# Mutating a minibinder against a DUF1579 protein

The target is a DUF1579 domain-containing protein from Mesorhizobium.

Target sequence: MPTQSTTSRSEDAPVENAPAENALGDGRADFDFFFGRWNVSHRRLQERLQGDTNWDVFGGTCEVRPILGGLGNVDDNVIELPGGAYRAATLRTFDPATRQWSIWWIDGRSPSTIDIPMRGAFEAGVGAFLCEDVFDGRAIQVRFLWSRITETSARWEQAFSADGGKTWETNWIMDFAREV

Starting binder sequence: MAPPTKEMRRAFREAARTGASPLEELIAVVASFSREELEQMLEALEHLGRHDDWHIYKDELRELIRELLAR

Co-folded model of the target and the binder:
């Protein structure tokens, strides 16, 4: 019997339908740690790309489940802003041909507006994902980082670069604590 | 094309951060704009990226601004 990763919630499924998908260790299990329910502590920079040091702090929850037979996952967030909570979802899919993940964010305040994805992968326990974008009329790069991953905790960070990736300003941090 | 002022960007960013129905707050901000500011914002909406806080309301705001300019 092939062994499962320590954080995987994938069932001890028979090998018939996806031995190549389950057996490869190609990165498709990279987000298995994230399945389940989480309390989330958010820190978000008030002014981006201005050298600001003032952060908004707020809470939330996140519930994550697998989709696509192990080639993807979805999360559903409650984001508890001081002025009222809103919902957001993330879709993540793994492409076995490129060994990369694609990540889409969906804001529940306008759920028909779905952005182009972030793209990237995990290396040595750290996930890095990039896209190019515009912010306040400026060309930027956006980076997501997943780090500090354990069975009960994880960190996600967003950062912008306005200089082609030479310097990065972190502007949103989510600290996940598994719901008991 | 004129970029929006720091004041306009800050007002939109604050409104987008305020909660469950920020569109109504964004509408109120836009309704307070002068005609010149409306024209500047209408142009600026076409350069919003996905990580601008108000991009998810781009179509609604465009329609509103066009209606205000037509008065």
């Amino acid at each position: 019997m092939p062994t499962q990763s320590t954080t995987s919630r994938s069932e001890d499924a028979p090998v018939e339908n996806a031995p190549a998908e389950n057996a490869l260790g190609d990165g498709r299990a990279d987000f298995d740690f994230f399945f389940g329910r989480w309390n989330v502590s958010h820190r978000r920079l008030q002014e981006r790309l201005q050298g600001d040091t003032n952060w908004d702090v707020f809470g939330g929850t996140c519930e994550v489940r697998p989709i696509l037979g192990g080639l993807g996952n979805v999360d559903d967030n409650v984001i508890e802003l001081p002025g009222g909570a809103y919902r957001a979802a993330t879709l993540r899919t793994f492409d076995p041909a490129t060994r990369q993940w694609s990540i889409w964010w969906i804001d529940g305040r306008s759920p028909s507006t779905i952005d182009i994805p972030m793209r990237g992968a995990f290396e040595a326990g750290v996930g890095a994902f990039l896209c190019e974008d515009v912010f306040d009329g400026r060309a930027i790069q956006v980076r997501f980082l997943w780090s500090r991953i354990t069975e009960t905790s994880a960190r996600w960070e967003q950062a912008f670069s306005a200089d082609g990736g030479k310097t990065w300003e972190t502007n949103w941090i989510m600290d996940f604590a598994r719901e008991v | 094309m004129a970029p929006p002022t720091k004041e306009m960007r800050r007002a939109f960013r604050e409104a987008a951060r305020t909660g469950a129905s920020p569109l109504e707050e964004l509408i109120a901000v836009v309704a307070s704009f002068s005609r010149e500011e409306l024209e500047q914002m209408l142009e600026a909406l076409e350069h919003l990226g996905r990580h601008d806080d108000w991009h998810i309301y781009k179509d609604e705001l465009r329609e509103l601004i066009r209606e205000l300019l037509a008065r």

Every structure and effect described here comes from a computer prediction of the interface, not from measurement.

1. The first variant changes the binder's aspartate 52 to isoleucine, isoleucine 56 to arginine and tyrosine 57 to phenylalanine. It ranks lower than the starting design, which remains the parent sequence, the best design so far. In the parent, loop residue Asp52 lies against target Phe135 and hydrogen bonds to the backbone of target Asp136. On helix 4, Ile56 rests on target Asp107, Arg109 and Ser110, while Tyr57 only grazes Arg109. The variant cannot be placed reliably on the target, and no single mutation can be blamed.

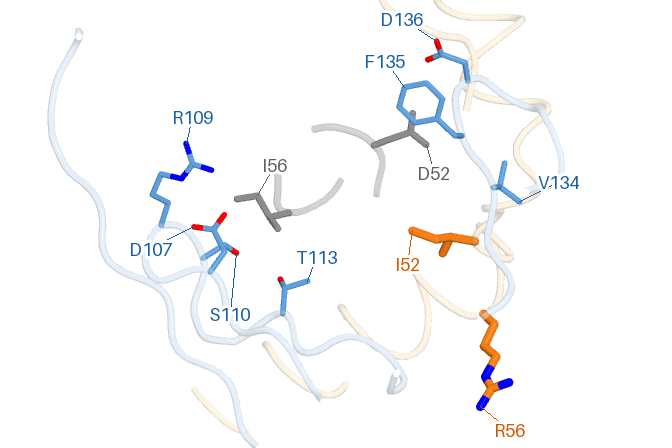
Aspartate 52 to isoleucine and isoleucine 56 to arginine, overlaid on the parent's pose, with old side chains gray, new ones orange and target residues, including Ser110 and Phe135, blue. Here and below, any dashes link polar atoms that lie close in one sampled model; some don't hold up in repeat predictions, and the text doesn't count them.

2. Mutating alanine 20 to asparagine, in a binder loop, leaves predicted binding about the same. Ala20 brushes target Gly84, Ala85, Tyr86 and Arg109, whereas Asn20 settles against Gly84. That closer contact seems to add little, and the mutation is not kept.

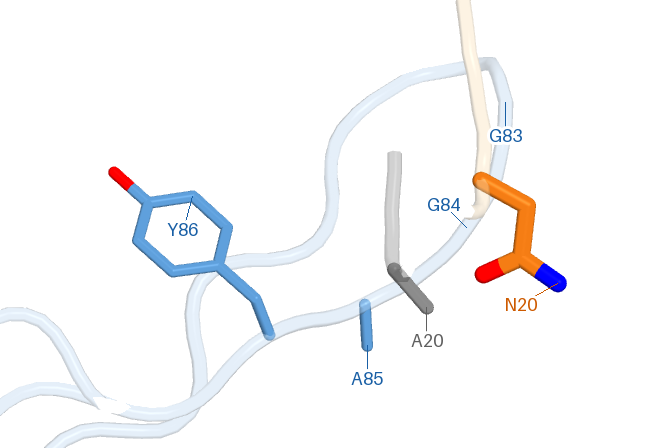
Alanine 20 to asparagine, beside target Gly83 through Tyr86.

3. Together, glycine 49 to arginine, isoleucine 56 to histidine and tyrosine 57 to glutamine are predicted to weaken binding. The parent's Gly49, in the loop before helix 4, shares a backbone hydrogen bond with target Val134. Crowding there, or losing the hydrophobic contact of Ile56, could be responsible, but the variant has no dependable pose to distinguish these causes. The parent sequence stays.

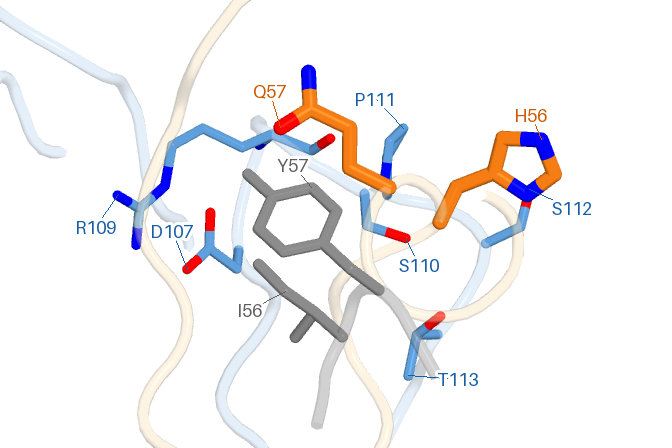
Isoleucine 56 to histidine and tyrosine 57 to glutamine, overlaid on the parent's pose near target Asp107, Arg109 and Ser110.

4. With threonine 18 to tyrosine, on helix 1, the variant ranks level with the parent and is set aside. Thr18 forms a backbone hydrogen bond with target Gly83, which Tyr18 scarcely reaches. This suggests that neither that bond nor an added aromatic ring matters much here.

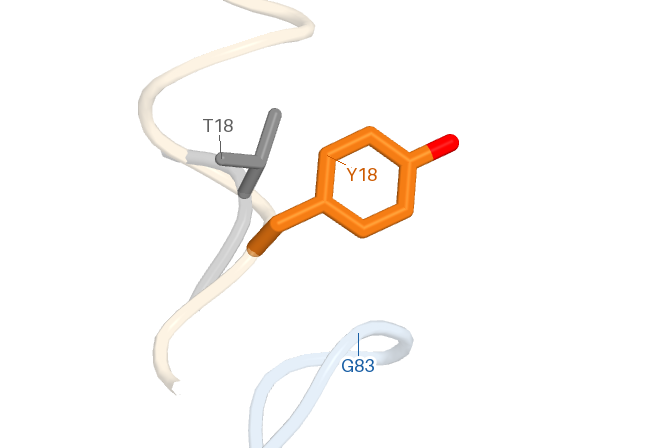
Threonine 18 to tyrosine, next to target Gly83.

5. A variant carrying only aspartate 52 to phenylalanine is predicted to bind more weakly and is dropped. A ring might seem a natural partner for target Phe135, but it cannot hydrogen bond to the backbone of target Asp136 as aspartate does. No reliable pose emerges, so a preference for a small polar side chain is only an inference.

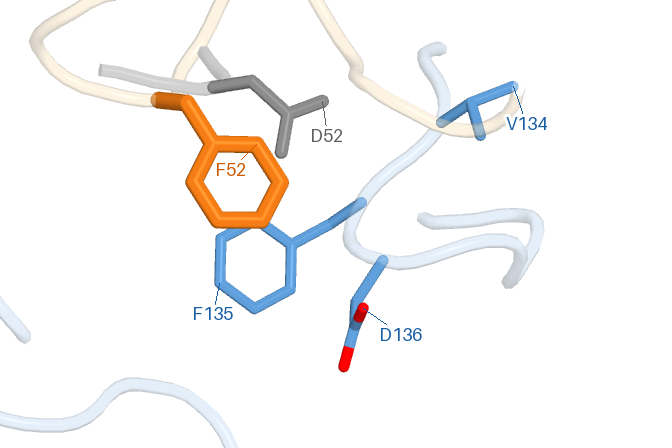
Aspartate 52 to phenylalanine, with target Val134, Phe135 and Asp136.

6. Changing alanine 20 to glutamine makes no clear difference to the ranking, so the parent sequence stands. Gln20 has only a glancing contact with target Arg109. With three side chains faring alike, this loop position appears peripheral to the interface.

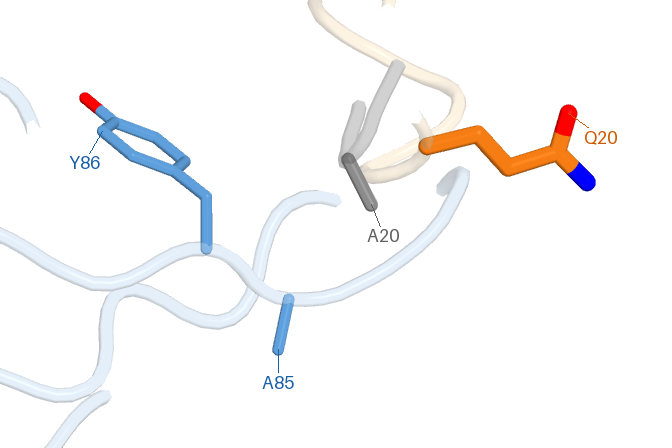
Alanine 20 to glutamine, near target Ala85 and Tyr86.

7. This variant combines methionine 8 to valine, arginine 17 to methionine and tryptophan 54 to tyrosine, and is predicted to bind about as tightly as the parent. Binder positions 8 and 54 have no lasting target contact before or after. On helix 1, Arg17 forms a salt bridge with target Asp56, while Met17 lies against target Asp56, Phe58, Leu81 and Pro82. Binder Arg13 takes over the salt bridge, which may help explain the even result. None of the mutations is kept.

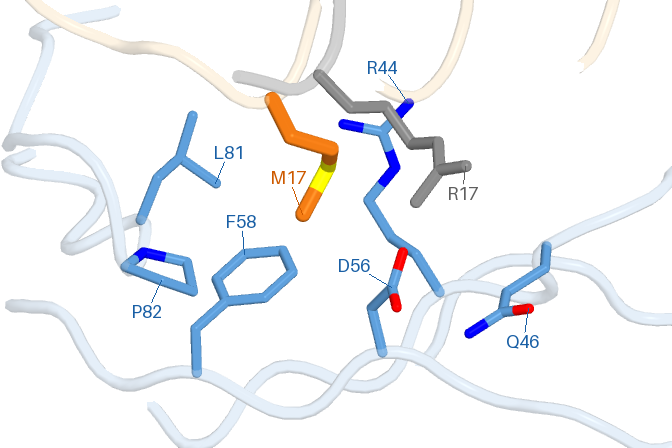
Arginine 17 to methionine, among target Asp56, Phe58, Leu81 and Pro82.

8. Histidine 51 to phenylalanine, aspartate 52 to glutamate and isoleucine 56 to proline give a variant that ranks lower, leaving the parent in place. The parent's loop residue His51 hydrogen bonds to target Asp133 and touches target Val142 and Phe160. The new pose is too uncertain to interpret. Proline can distort a helix, and glutamate moves the charge farther from the backbone, but this result cannot separate the three effects.

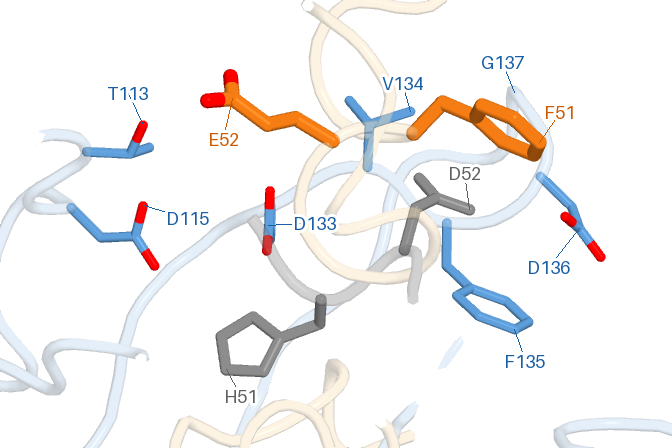
Histidine 51 to phenylalanine and aspartate 52 to glutamate, overlaid on the parent's pose near target Asp133 through Gly137.

9. On its own, histidine 51 to phenylalanine is predicted to strengthen binding greatly. Phe51 gives up histidine's hydrogen bonds to target Asp133 but retains a backbone hydrogen bond to target Arg48. Its ring contacts target Cys131, Asp133 and Gln158 as well as Val142 and Phe160, and this largely hydrophobic pocket probably suits a nonpolar ring better than a polar one. Elsewhere, binder Thr5 and Ala16 gain hydrogen bonds to target Asp136 and Gly83, respectively, while Arg17 loses its salt bridge. This variant becomes the parent sequence. Variant 8 held the same mutation, showing how companions can hide a useful change.

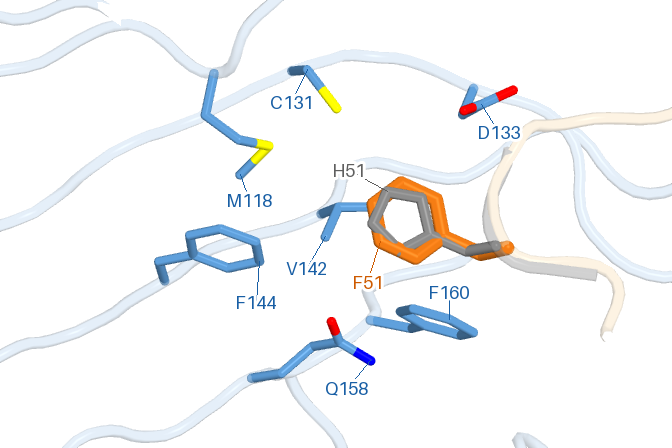
Histidine 51 to phenylalanine, surrounded by target Cys131, Asp133, Val142, Gln158 and Phe160.

10. Mutating isoleucine 56 to leucine yields a variant that ranks far lower than the new parent and is not kept. Leu56 still touches target Asp107 and Ser110 and adds Thr113, but loses the backbone hydrogen bond to Ser110. Contacts on helix 1 also change, with the hydrogen bonds from Thr5 and Ala16 disappearing. The different branching may shift how the binder sits in this sequence background.

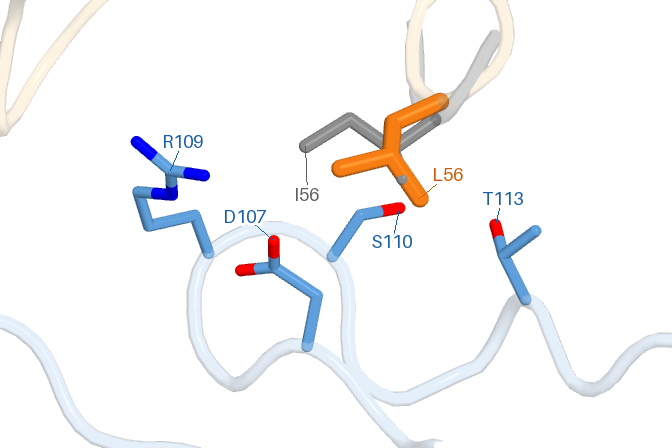
Isoleucine 56 to leucine, with target Asp107, Arg109, Ser110 and Thr113.

11. With arginine 17 to histidine, phenylalanine 51 to tyrosine and tyrosine 57 to isoleucine, the binder is predicted to bind much more weakly, and the parent is retained. Arg17 and Tyr57 make only faint target contacts in the parent, so suspicion falls on position 51, where tyrosine would bring a hydroxyl into the hydrophobic pocket. That remains a guess, since the mutation is not isolated and the variant has no trustworthy pose.

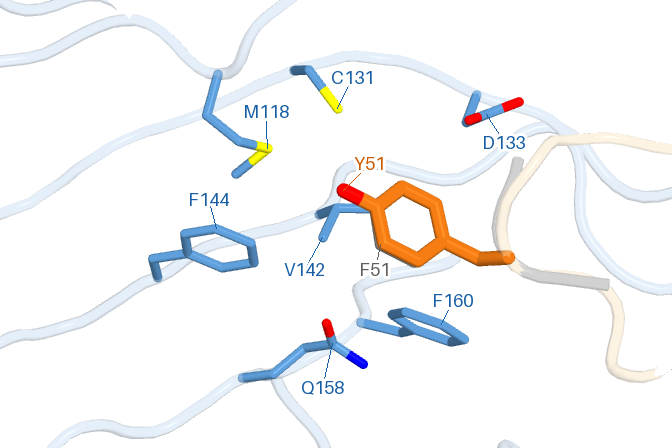
Phenylalanine 51 to tyrosine, with target Met118, Val142, Phe144 and Phe160.

12. The single mutation glycine 49 to leucine is predicted to weaken binding sharply and is discarded. In the parent, Gly49 lightly touches target Asp133 and Val134, but with leucine the binder's placement becomes uncertain. Glycine takes little room and allows unusual backbone angles, either of which may help the loop seat Phe51. Variant 3, with arginine here, fits that reading.

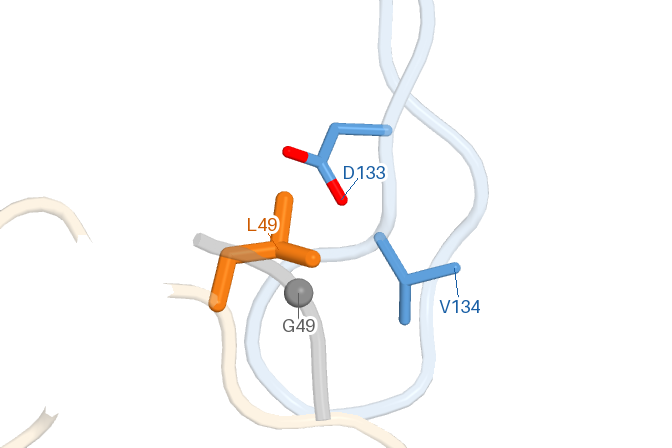
Glycine 49 to leucine, overlaid on the parent's pose beside target Asp133 and Val134.

13. Changing aspartate 52 to leucine sends the ranking far lower, so Asp52 stays. Leu52 preserves the contact with target Phe135 but loses the hydrogen bond to the backbone of target Asp136. Hydrogen bonds from binder Thr5, Ala16 and Ile56 vanish too. As with phenylalanine, a hydrophobic side chain seems a poor substitute for aspartate in this loop.

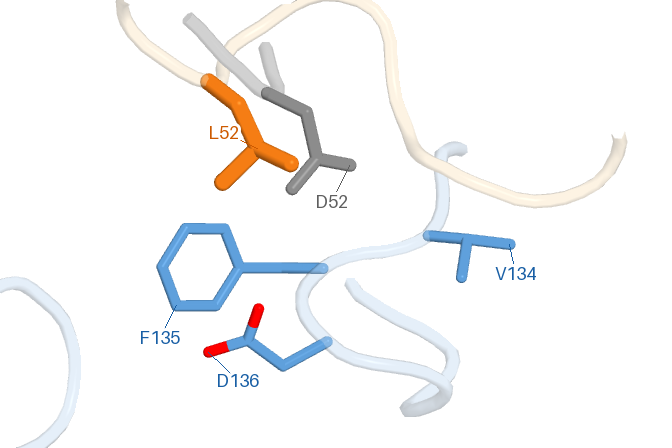
Aspartate 52 to leucine, beside target Val134, Phe135 and Asp136.

14. A variant with arginine 17 to phenylalanine, phenylalanine 51 to histidine and tyrosine 57 to phenylalanine is predicted to bind far more weakly and is not adopted. Phe17 gains contacts with target Arg44, Asp56, Leu81 and Pro82, while Phe57 skims target Arg109 as tyrosine did. His51 recovers its hydrogen bonds to target Asp133 but touches less of the pocket. Given variant 9, this reversal is the likeliest cause, and the added contacts on helix 1 do not make up the loss.

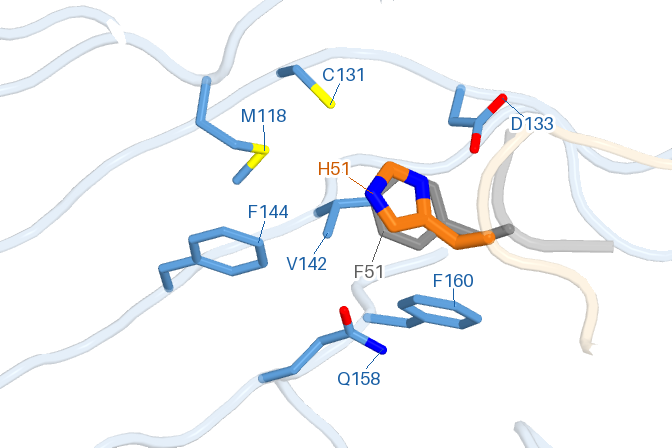
Phenylalanine 51 to histidine, among target Cys131, Asp133, Val142 and Phe160.

15. Combining alanine 16 to glutamate, arginine 50 to glutamine and isoleucine 56 to leucine gives a variant predicted to bind more tightly, and all three mutations are kept. On helix 1, Glu16 retains alanine's backbone hydrogen bond with target Gly83, touches target Leu81 and forms salt bridges with target Arg44 and Arg109. In the loop, Gln50 lies against target Asp115 and Ile116 as arginine did, and adds a hydrogen bond to the Ile116 backbone. Leu56 reaches target Thr113, this time keeping the bond to Ser110. Because Leu56 alone ranks far lower, one or both of its partners probably offset or alter its effect. The new salt bridges are a plausible reason, but neither partner is tested alone.

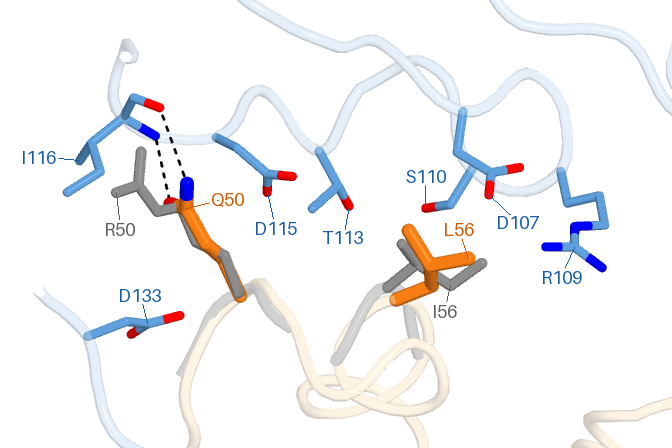
Arginine 50 to glutamine and isoleucine 56 to leucine, with target Ser110, Thr113, Asp115 and Ile116.

Variant 15 is the best design overall. It carries Glu16, Gln50, Phe51 and Leu56, ranks far higher than the start and has a confidently predicted interface.

Final binder sequence: MAPPTKEMRRAFREAERTGASPLEELIAVVASFSREELEQMLEALEHLGQFDDWHLYKDELRELIRELLAR

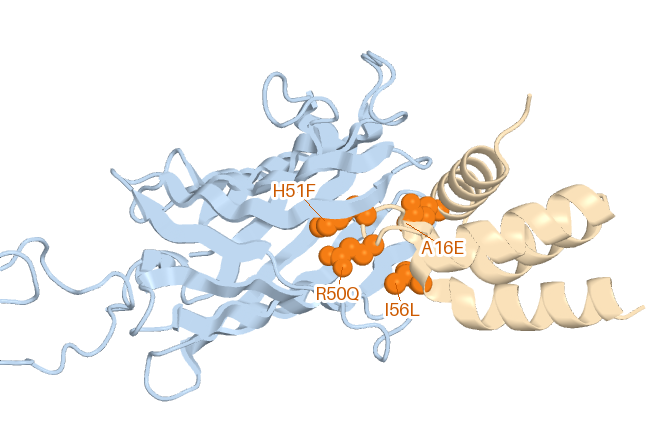
The final complex, with the target pale blue, the binder pale orange and the side chains that differ from the start as orange spheres.

Against this target, the predictions favor above all a nonpolar aromatic ring at binder position 51, in the pocket lined by target Met118, Cys131, Val142, Phe144 and Phe160. In the surrounding loop they favor glycine at 49 and aspartate at 52, although the final design lacks Asp52's hydrogen bond to the target backbone, so that bond may not fully explain the preference. As a set, they also favor an acidic residue at 16 that reaches target Arg44 and Arg109, a neutral polar residue at 50 beside target Ile116, and leucine at 56 against target Ser110 and Thr113. Helix 1 adds modelled salt bridges from Arg9, Arg10 and Arg17 to acidic target residues, though Arg17 appears replaceable.

The predictions argue against histidine and possibly tyrosine at 51, bulky side chains at 49, hydrophobic ones at 52, and leucine at 56 without its accompanying mutations. The changes tried at positions 18 and 20 make little predicted difference.